Substitutions in a nanobody against a bacterial DUF4258 domain-containing protein

This site asked a binder to deal with two kinds of chemistry at once. Greasy and aromatic side chains from a helix, a sheet and nearby loops lay beside exposed arginines, so a nanobody had to cover nonpolar surface while accommodating charges that are costly to take out of water. The target was a bacterial DUF4258 domain-containing protein, possibly just one domain of it. All structures and binding outcomes here were predicted by computer, and none was measured.

Target: MWDERLVGAIVRAAREDLQQQKWARDFADKLKERGITISLLNRAIIDADAIVLYRHKGRYVIGFCHERLQIIAAWSPRHPSRWVTSFRRPEVLRYLLRAEDAELLWAKG

Starting nanobody: EVQLQASGGGFVQPGGSLRLSCAASGYLFRFLIVGWFRQAPGKEREFVSAITPGSKPKTYYADSVKGRFTISRDNSKNTVYLQMNSLRAEDTATYYCAPVDIDDDGNIDYDSDYWGQGTQVTVSS

Structure prediction before any mutation:
Amino acid sequence: MWDERLVGAIVRAAREDLQQQKWARDFADKLKERGITISLLNRAIIDADAIVLYRHKGRYVIGFCHERLQIIAAWSPRHPSRWVTSFRRPEVLRYLLRAEDAELLWAKG
Amino acid sequence: EVQLQASGGGFVQPGGSLRLSCAASGYLFRFLIVGWFRQAPGKEREFVSAITPGSKPKTYYADSVKGRFTISRDNSKNTVYLQMNSLRAEDTATYYCAPVDIDDDGNIDYDSDYWGQGTQVTVSS
Repeated sequence: MWDERLVGAIVRAAREDLQQQKWARDFADKLKERGITISLLNRAIIDADAIVLYRHKGRYVIGFCHERLQIIAAWSPRHPSRWVTSFRRPEVLRYLLRAEDAELLWAKG
Repeated sequence: EVQLQASGGGFVQPGGSLRLSCAASGYLFRFLIVGWFRQAPGKEREFVSAITPGSKPKTYYADSVKGRFTISRDNSKNTVYLQMNSLRAEDTATYYCAPVDIDDDGNIDYDSDYWGQGTQVTVSS
């Protein structure tokens, strides 16, 4: 399990990027297509059940998982940092952790 | 901003060893794939080695260094190391480290604007 100060820093940086619209070229189109609002993303980040390090299209990203809302929101920490994708599905945490190279960074108590 | 600083280069005879360090500032380092590259005068920059983040890191090596170089990382020191053994004259170059992506086909992608100062390795008798 990772240090809580580190998790807090990750959450703050990811939220700042969301507010500043630092995202991949197709991120906004994917949100619209999938019916995911910025308000919903903020709830998923602030009230996430778990945070997972996993691999997405060749890079490691940080996934914020909200089980009740069935949302995964993925943020790339690589410079420049940016939001890369979000989608909905059942059992979001179990889904991400199925990969052997995925790693749980934090989970709500 | 993540800043990566390469160090540990020097002058060494053929067959000798050196350990390079890639030190990072900032907390994002432990989430990045870090790669080593080298460039000799008049030659194109070439990939040397890379290491993934996490508790079970994967390692990658260029064919020219496989079996002689070993990459590792120490997240407590925010540092990636390149242990270079059995050095040869053709290993003479400036060595750089940078964050990279590695796709499913093994292609290496990096930000060419990221390069800081490298560390010189000179192998000569």

Numbering runs sequentially along each chain, without an antibody scheme. Substitutions are always in the binder, and each design was made from and compared with the parent sequence, meaning the best one up to that point.

1. In the computational screen, Leu32Phe/Thr52Arg/Pro53Phe/Asp109Tyr was predicted to weaken binding greatly. In the parent, Leu32 of CDR1 lay against target Arg78, which Asp109 of CDR3 only grazed. In CDR2, Thr52 and Pro53 rested on target Tyr60, with the proline also reaching target Leu53. Added bulk may have crowded this surface, but the variant had no reliable pose to show which change mattered.

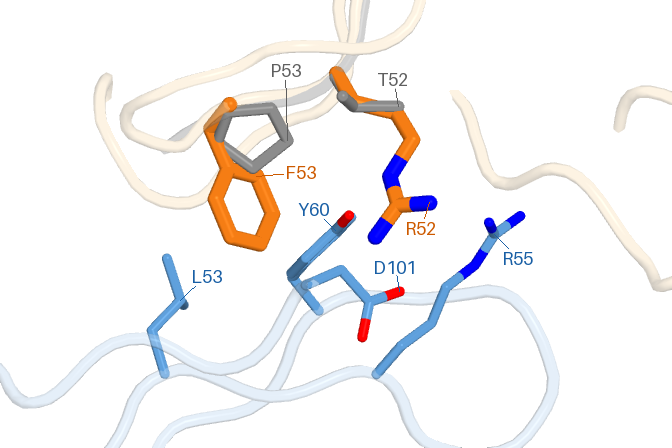
Pro53Phe and Thr52Arg laid onto the parent's pose near target Leu53, Arg55, Tyr60 and Asp101, with old side chains gray, new ones orange and target residues blue. Here and below, any dashes link polar atoms that lie close in one sampled model; the description keeps to bonds found in a majority of the models.

2. Against the parent sequence, Thr52Ile likely lost on binding. Isoleucine sat on target Tyr60 just as threonine had, so the contacts did not explain the loss. Possibly the longer branch was awkward to fit.

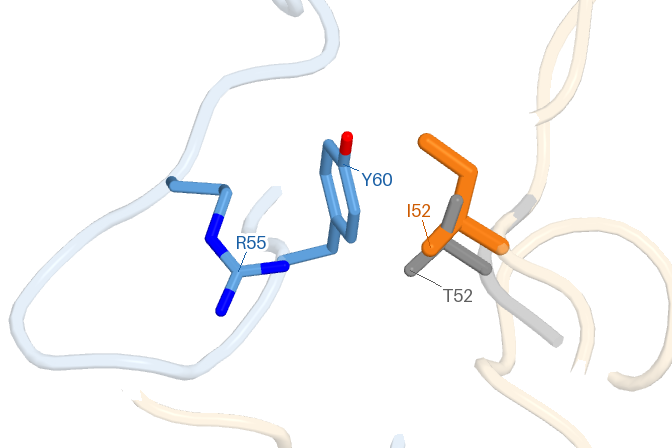
Thr52Ile beside target Arg55 and Tyr60.

3. With Tyr27Phe/Val100Ala/Asp101Glu/Ile102Asn in place, predicted binding was about the same as the parent's. In CDR1, Phe27 gave up the tyrosine's hydrogen bond to the backbone of target Ala9, but still covered target Leu6, Ala9 and Ile10 and added Ala13. In CDR3, Ala100 lost a faint touch on target Arg78, while Glu101 preserved the salt bridges to target Arg59 and Arg78. Asn102 hydrogen-bonded to target Arg55 but lost the backbone pairing with target Gly58. Binder Lys58 also found target Glu100 and Asp101, though it came close to the like-charged target Arg55. Gains and losses may have cancelled.

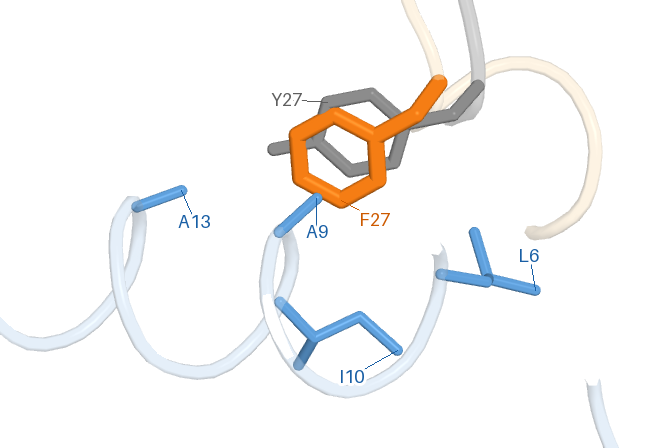
Tyr27Phe with target Leu6, Ala9, Ile10 and Ala13.

4. Tyr27His/Leu32Gly/Ile33Arg/Asp109Asn appeared, by prediction, to render the binder far less potent at binding. No dependable complex emerged. Histidine offered a more polar ring to the target's nonpolar helix, glycine removed the side chain lying on target Arg78, and arginine put a charge where Ile33 had met target Tyr60. Any of these could have hurt, as could removing the acid at 109.

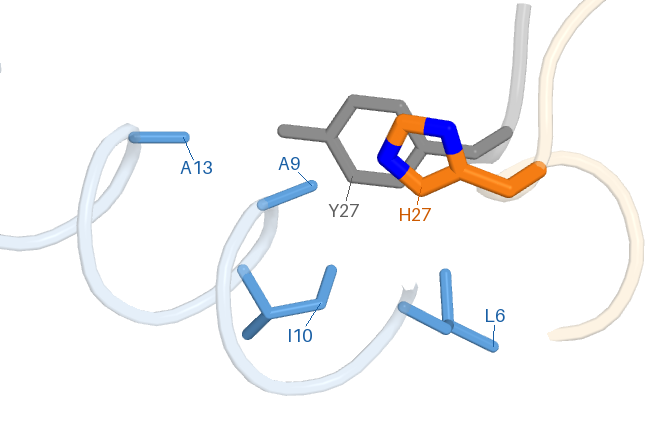
Tyr27His with target Leu6, Ala9, Ile10 and Ala13.

5. Following Thr52Arg/Pro53Met/Ile102Val/Asp109Tyr, the binder was expected to bind much less tightly. Ile102 had bonded to target Arg55 and Gly58 through its backbone, which valine could in principle also do, and Asp109 was peripheral. That made the longer CDR2 side chains over target Tyr60 the likelier suspects, although no trustworthy pose was available to check.

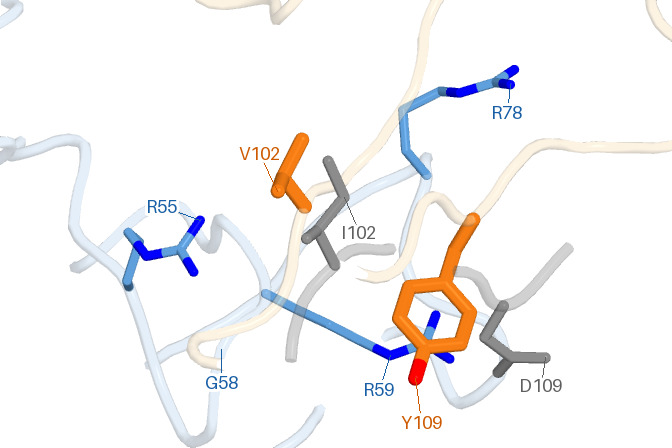
Ile102Val and Asp109Tyr near target Arg55, Gly58, Arg59 and Arg78.

6. Phe31Arg alone was predicted to weaken binding severely, and the complex could no longer be placed with confidence. In the parent, this CDR1 ring nestled among target Trp2, Leu6, Ile10, Leu53, Ile62, Pro77 and Leu105, where the helix and sheet came together. Arginine would bring a charge into that greasy pocket with no counter-charge among those residues. Phe31 therefore looked like a central anchor.

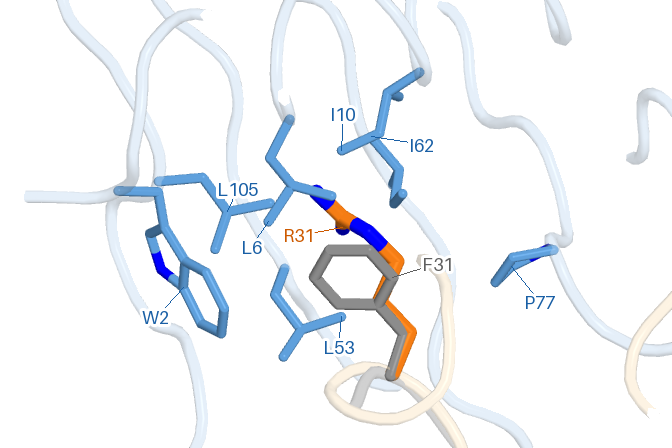
Phe31Arg laid onto the parent's pose among target Trp2, Leu6, Ile10, Leu53, Ile62, Pro77 and Leu105.

7. Compared with the parent, Arg30Tyr/Ile33Pro/Pro53Met/Asp101Glu likely lost on binding by a wide margin, with no settled pose. Arg30 had lain along target Trp2 and Leu6, while Ile33 and Pro53 both met target Tyr60. Glu101 had kept its salt bridges in design 3, so suspicion fell more on the others. Adding one proline and removing another could have reshaped both CDR1 and CDR2.

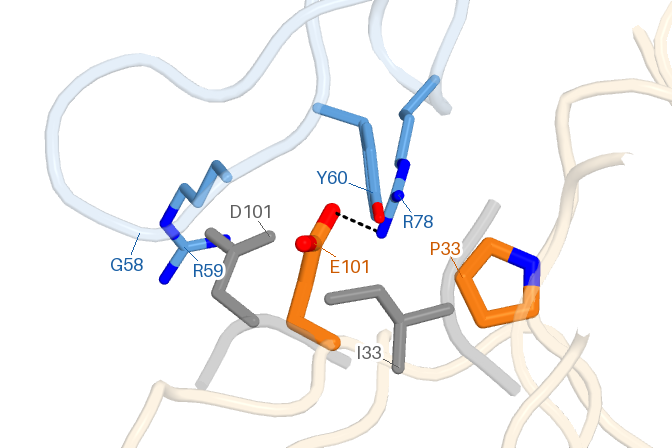
Asp101Glu and Ile33Pro near target Gly58, Arg59, Tyr60 and Arg78.

8. With Leu32Trp/Ile33Leu/Pro53Leu/Ile102Val in place, modelled binding was far weaker than the parent's. All the side chains stayed hydrophobic, but their shapes changed next to target Arg78, Tyr60, Leu53 and Gly58. The pose was too uncertain to single out a cause, although being greasy was evidently not enough.

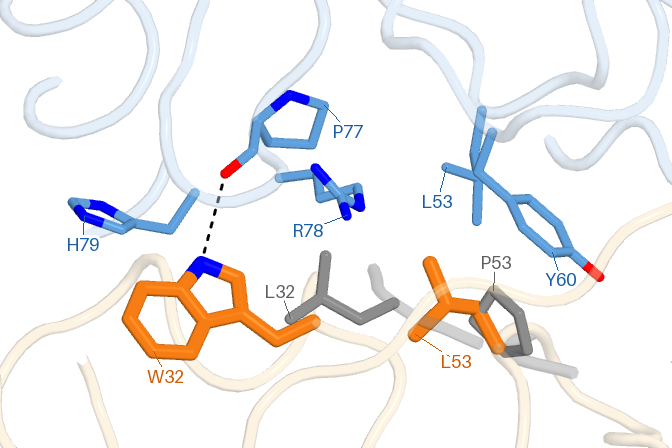
Leu32Trp and Pro53Leu near target Leu53, Tyr60, Pro77, Arg78 and His79.

9. Thr52Arg on its own was computed to make the binder less potent at binding. The arginine kept contact with target Tyr60 and reached a salt bridge with the target's Asp101, but it also pressed against target Arg55. Repulsion and bulk plausibly outweighed the new ion pair. The loss was smaller than in designs 1 and 5, suggesting that their other substitutions had contributed.

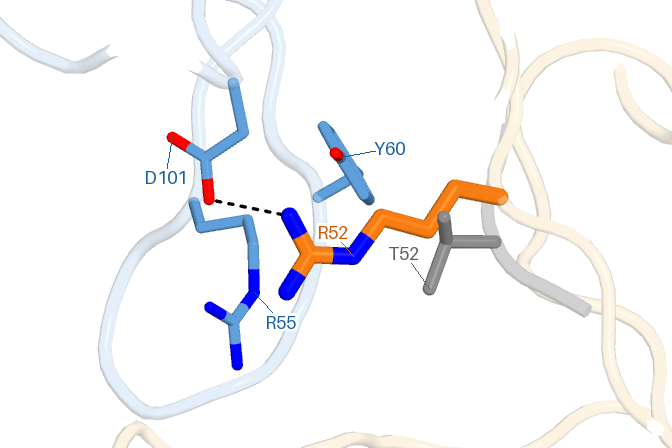
Thr52Arg with target Arg55, Tyr60 and Asp101.

10. Following Thr52Val, the binder was expected to bind about as tightly as the parent, which was retained. Valine has nearly threonine's shape and rested on target Tyr60 in its place, so the hydroxyl seemed dispensable. A backbone hydrogen bond also appeared from binder Asp103 to target Arg55, without evident benefit.

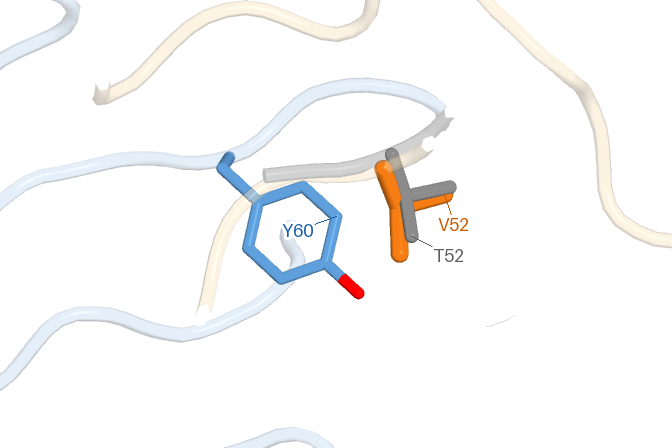
Thr52Val against target Tyr60.

11. In the screen, Asp111Pro was predicted to leave binding essentially unchanged. This CDR3 position only brushed target Arg78 before and after, which may be why neither the lost charge nor the stiffer backbone registered.

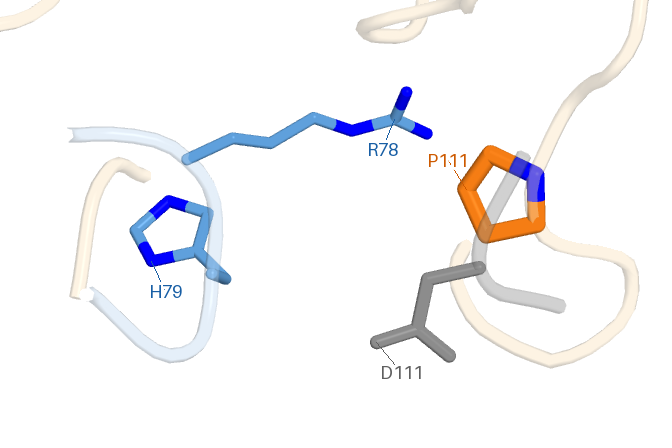
Asp111Pro near target Arg78 and His79.

12. Against the parent, Leu28Thr/Thr52Ser/Ser55Thr/Ile102Arg likely lost heavily on binding. Leu28 had covered target Trp75 and Pro77, a job less suited to polar threonine, and Arg102 would have placed a positive charge near target Arg55. The CDR2 changes were milder, altering the residue on target Tyr60 and the one whose backbone bonded to target Glu103. Without a credible pose, their shares could not be separated.

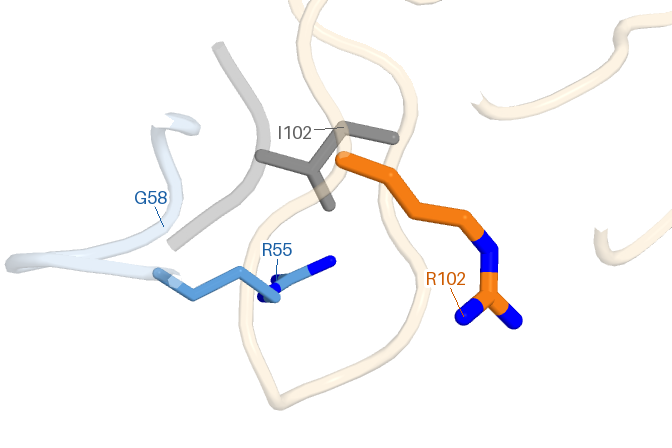
Ile102Arg near target Arg55 and Gly58.

13. With Tyr27Val/Arg30Asn/Pro53Tyr/Tyr110Asp in place, predicted binding was much weaker, and no consistent pose was found. Shorter residues at 27 and 30 probably covered less of target Trp2, Leu6, Ala9 and Ile10. A large ring also replaced the compact proline on target Leu53 and Tyr60, whereas Tyr110 had hardly reached target Arg78.

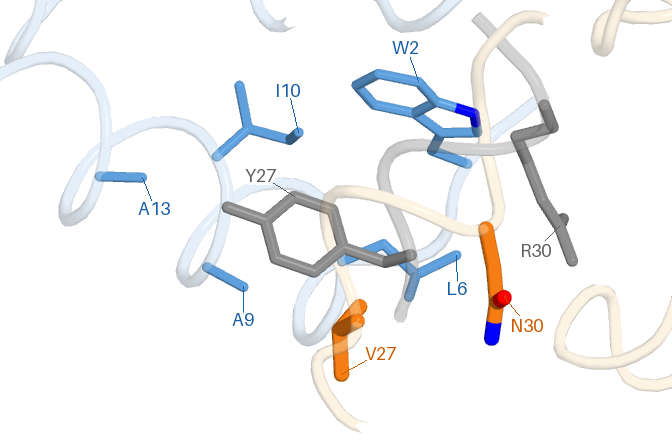
Tyr27Val and Arg30Asn with target Trp2, Leu6, Ala9, Ile10 and Ala13.

14. Thr52Leu was modelled as rendering the binder less potent at binding. Leucine still met target Tyr60, but binder Asp101 lost its contact with target Gly58. Since isoleucine and arginine also lost while valine tied, the simplest inference was that position 52 had room for only a small side chain.

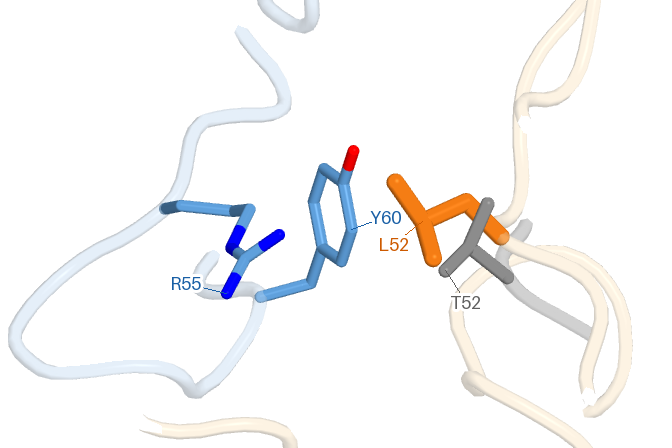
Thr52Leu beside target Arg55 and Tyr60.

15. Following Ile33Ala, the binder was expected to bind more tightly, and this became the parent sequence. Alanine still touched target Tyr60, and binder Asp103 gained a backbone hydrogen bond to target Arg55. That bond had also appeared in design 10 without a gain, so it was not a full explanation. Trimming the side chain may have let the loops settle more comfortably around the target's tyrosine.

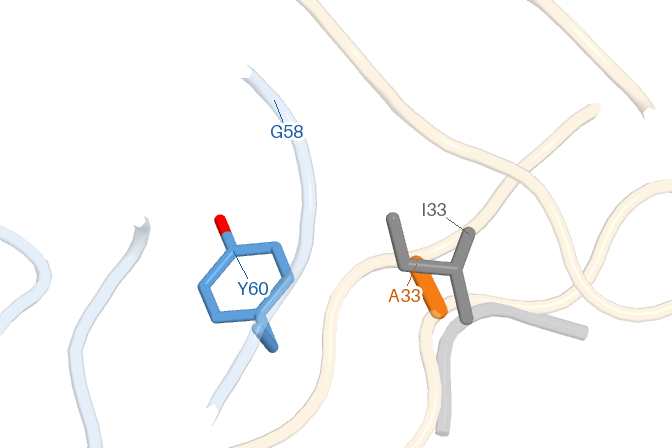
Ile33Ala near target Gly58 and Tyr60.

16. Asp104Asn was predicted to leave binding about level with the new parent, and was not carried forward. This CDR3 residue exchanged a salt bridge with target Arg55 for a hydrogen bond to it. A neutral polar partner apparently served about as well here.

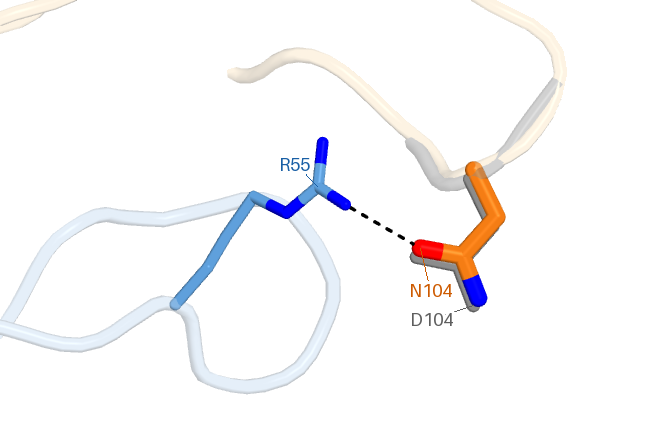
Asp104Asn with target Arg55.

17. Relative to the parent, Tyr27Ser/Thr52Arg/Gly54Glu/Ser55Ala likely lost badly on binding. Ser27 only skimmed the helix that tyrosine had covered, and Ala55 gave up the hydrogen bonds to target Glu103. Arg52 again paired with target Asp101 while approaching target Arg55. Glu54, replacing a glycine that made little contact, came close to the like-charged target Asp101. New hydrogen bonds from Arg52 and Glu54 to target Tyr60, and a salt bridge from binder Arg30 to target Glu103, apparently could not compensate.

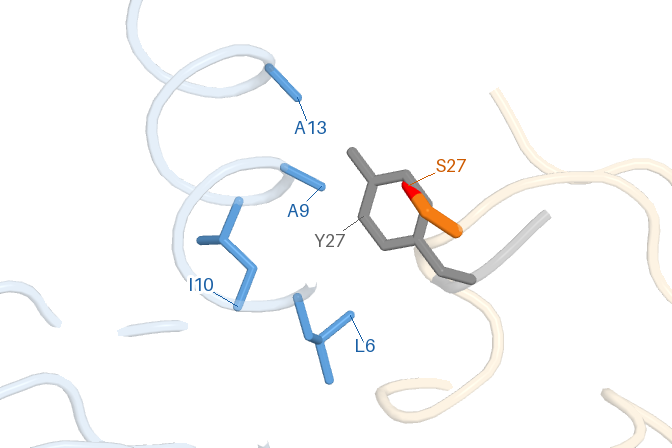
Tyr27Ser with target Leu6, Ala9, Ile10 and Ala13.

18. With Arg30Lys/Leu32Asp/Asp109Tyr/Ser112Asp in place, predicted binding was stronger than the parent's, and all four were kept. Lys30 lay on target Trp2 and Leu6 as arginine had. Asp32 gave up leucine's contact with target Pro77 but added a salt bridge to target Arg78, while positions 109 and 112 had no lasting contact before or after. The binder's backbone hydrogen bond to target Arg78 moved from Pro99 to Val100, and binder Tyr114 settled on that arginine and bonded to the backbone of target His79. The new salt bridge was an attractive explanation, but Leu32Asp was never tested alone.

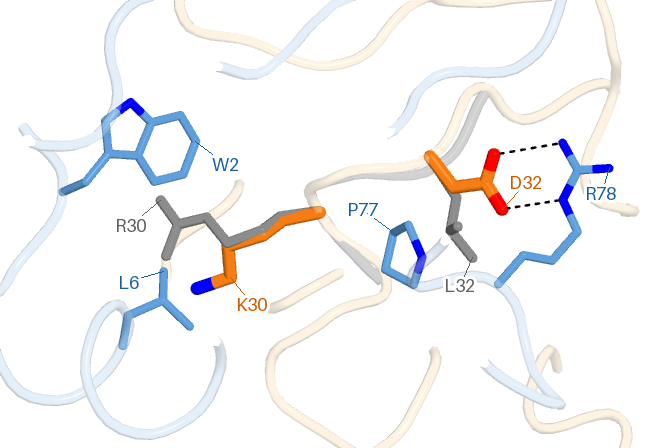
Arg30Lys and Leu32Asp with target Trp2, Leu6, Pro77 and Arg78.

The best design overall was design 18, carrying Arg30Lys/Leu32Asp/Ile33Ala/Asp109Tyr/Ser112Asp. It had a confidently modelled interface and was predicted to bind far better than the starting nanobody.

Final sequence: EVQLQASGGGFVQPGGSLRLSCAASGYLFKFDAVGWFRQAPGKEREFVSAITPGSKPKTYYADSVKGRFTISRDNSKNTVYLQMNSLRAEDTATYYCAPVDIDDDGNIYYDDDYWGQGTQVTVSS

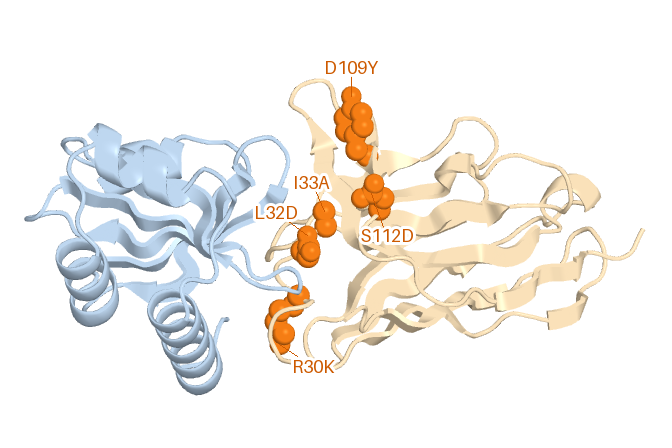
The whole final complex, with the target pale blue, the binder pale orange and side chains that differ from the start as orange spheres.

On the target's nonpolar face, the predictions favored keeping binder Phe31 in the pocket, an aromatic ring at binder position 27 against the helix, and Leu28 over target Trp75 and Pro77. A long side chain at binder position 30, arginine or lysine, covered target Trp2 and Leu6.

Around target Tyr60, they favored compact binder residues: alanine at 33 and threonine or valine at 52. Every design that replaced binder Pro53 fared much worse, though always alongside other changes. Binder Ser55 supplied hydrogen bonds to target Glu103.

For the target's arginines, they favored acidic or polar partners. Binder Asp101 paired with target Arg59 and Arg78, and binder Asp32 joined it at Arg78 in the best design. Target Arg55 took backbone hydrogen bonds from binder positions 102 and 103, plus either aspartate or asparagine at 104. The predictions argued against a charge in the Phe31 pocket, extra bulk beside target Tyr60, and an arginine reaching toward target Arg55.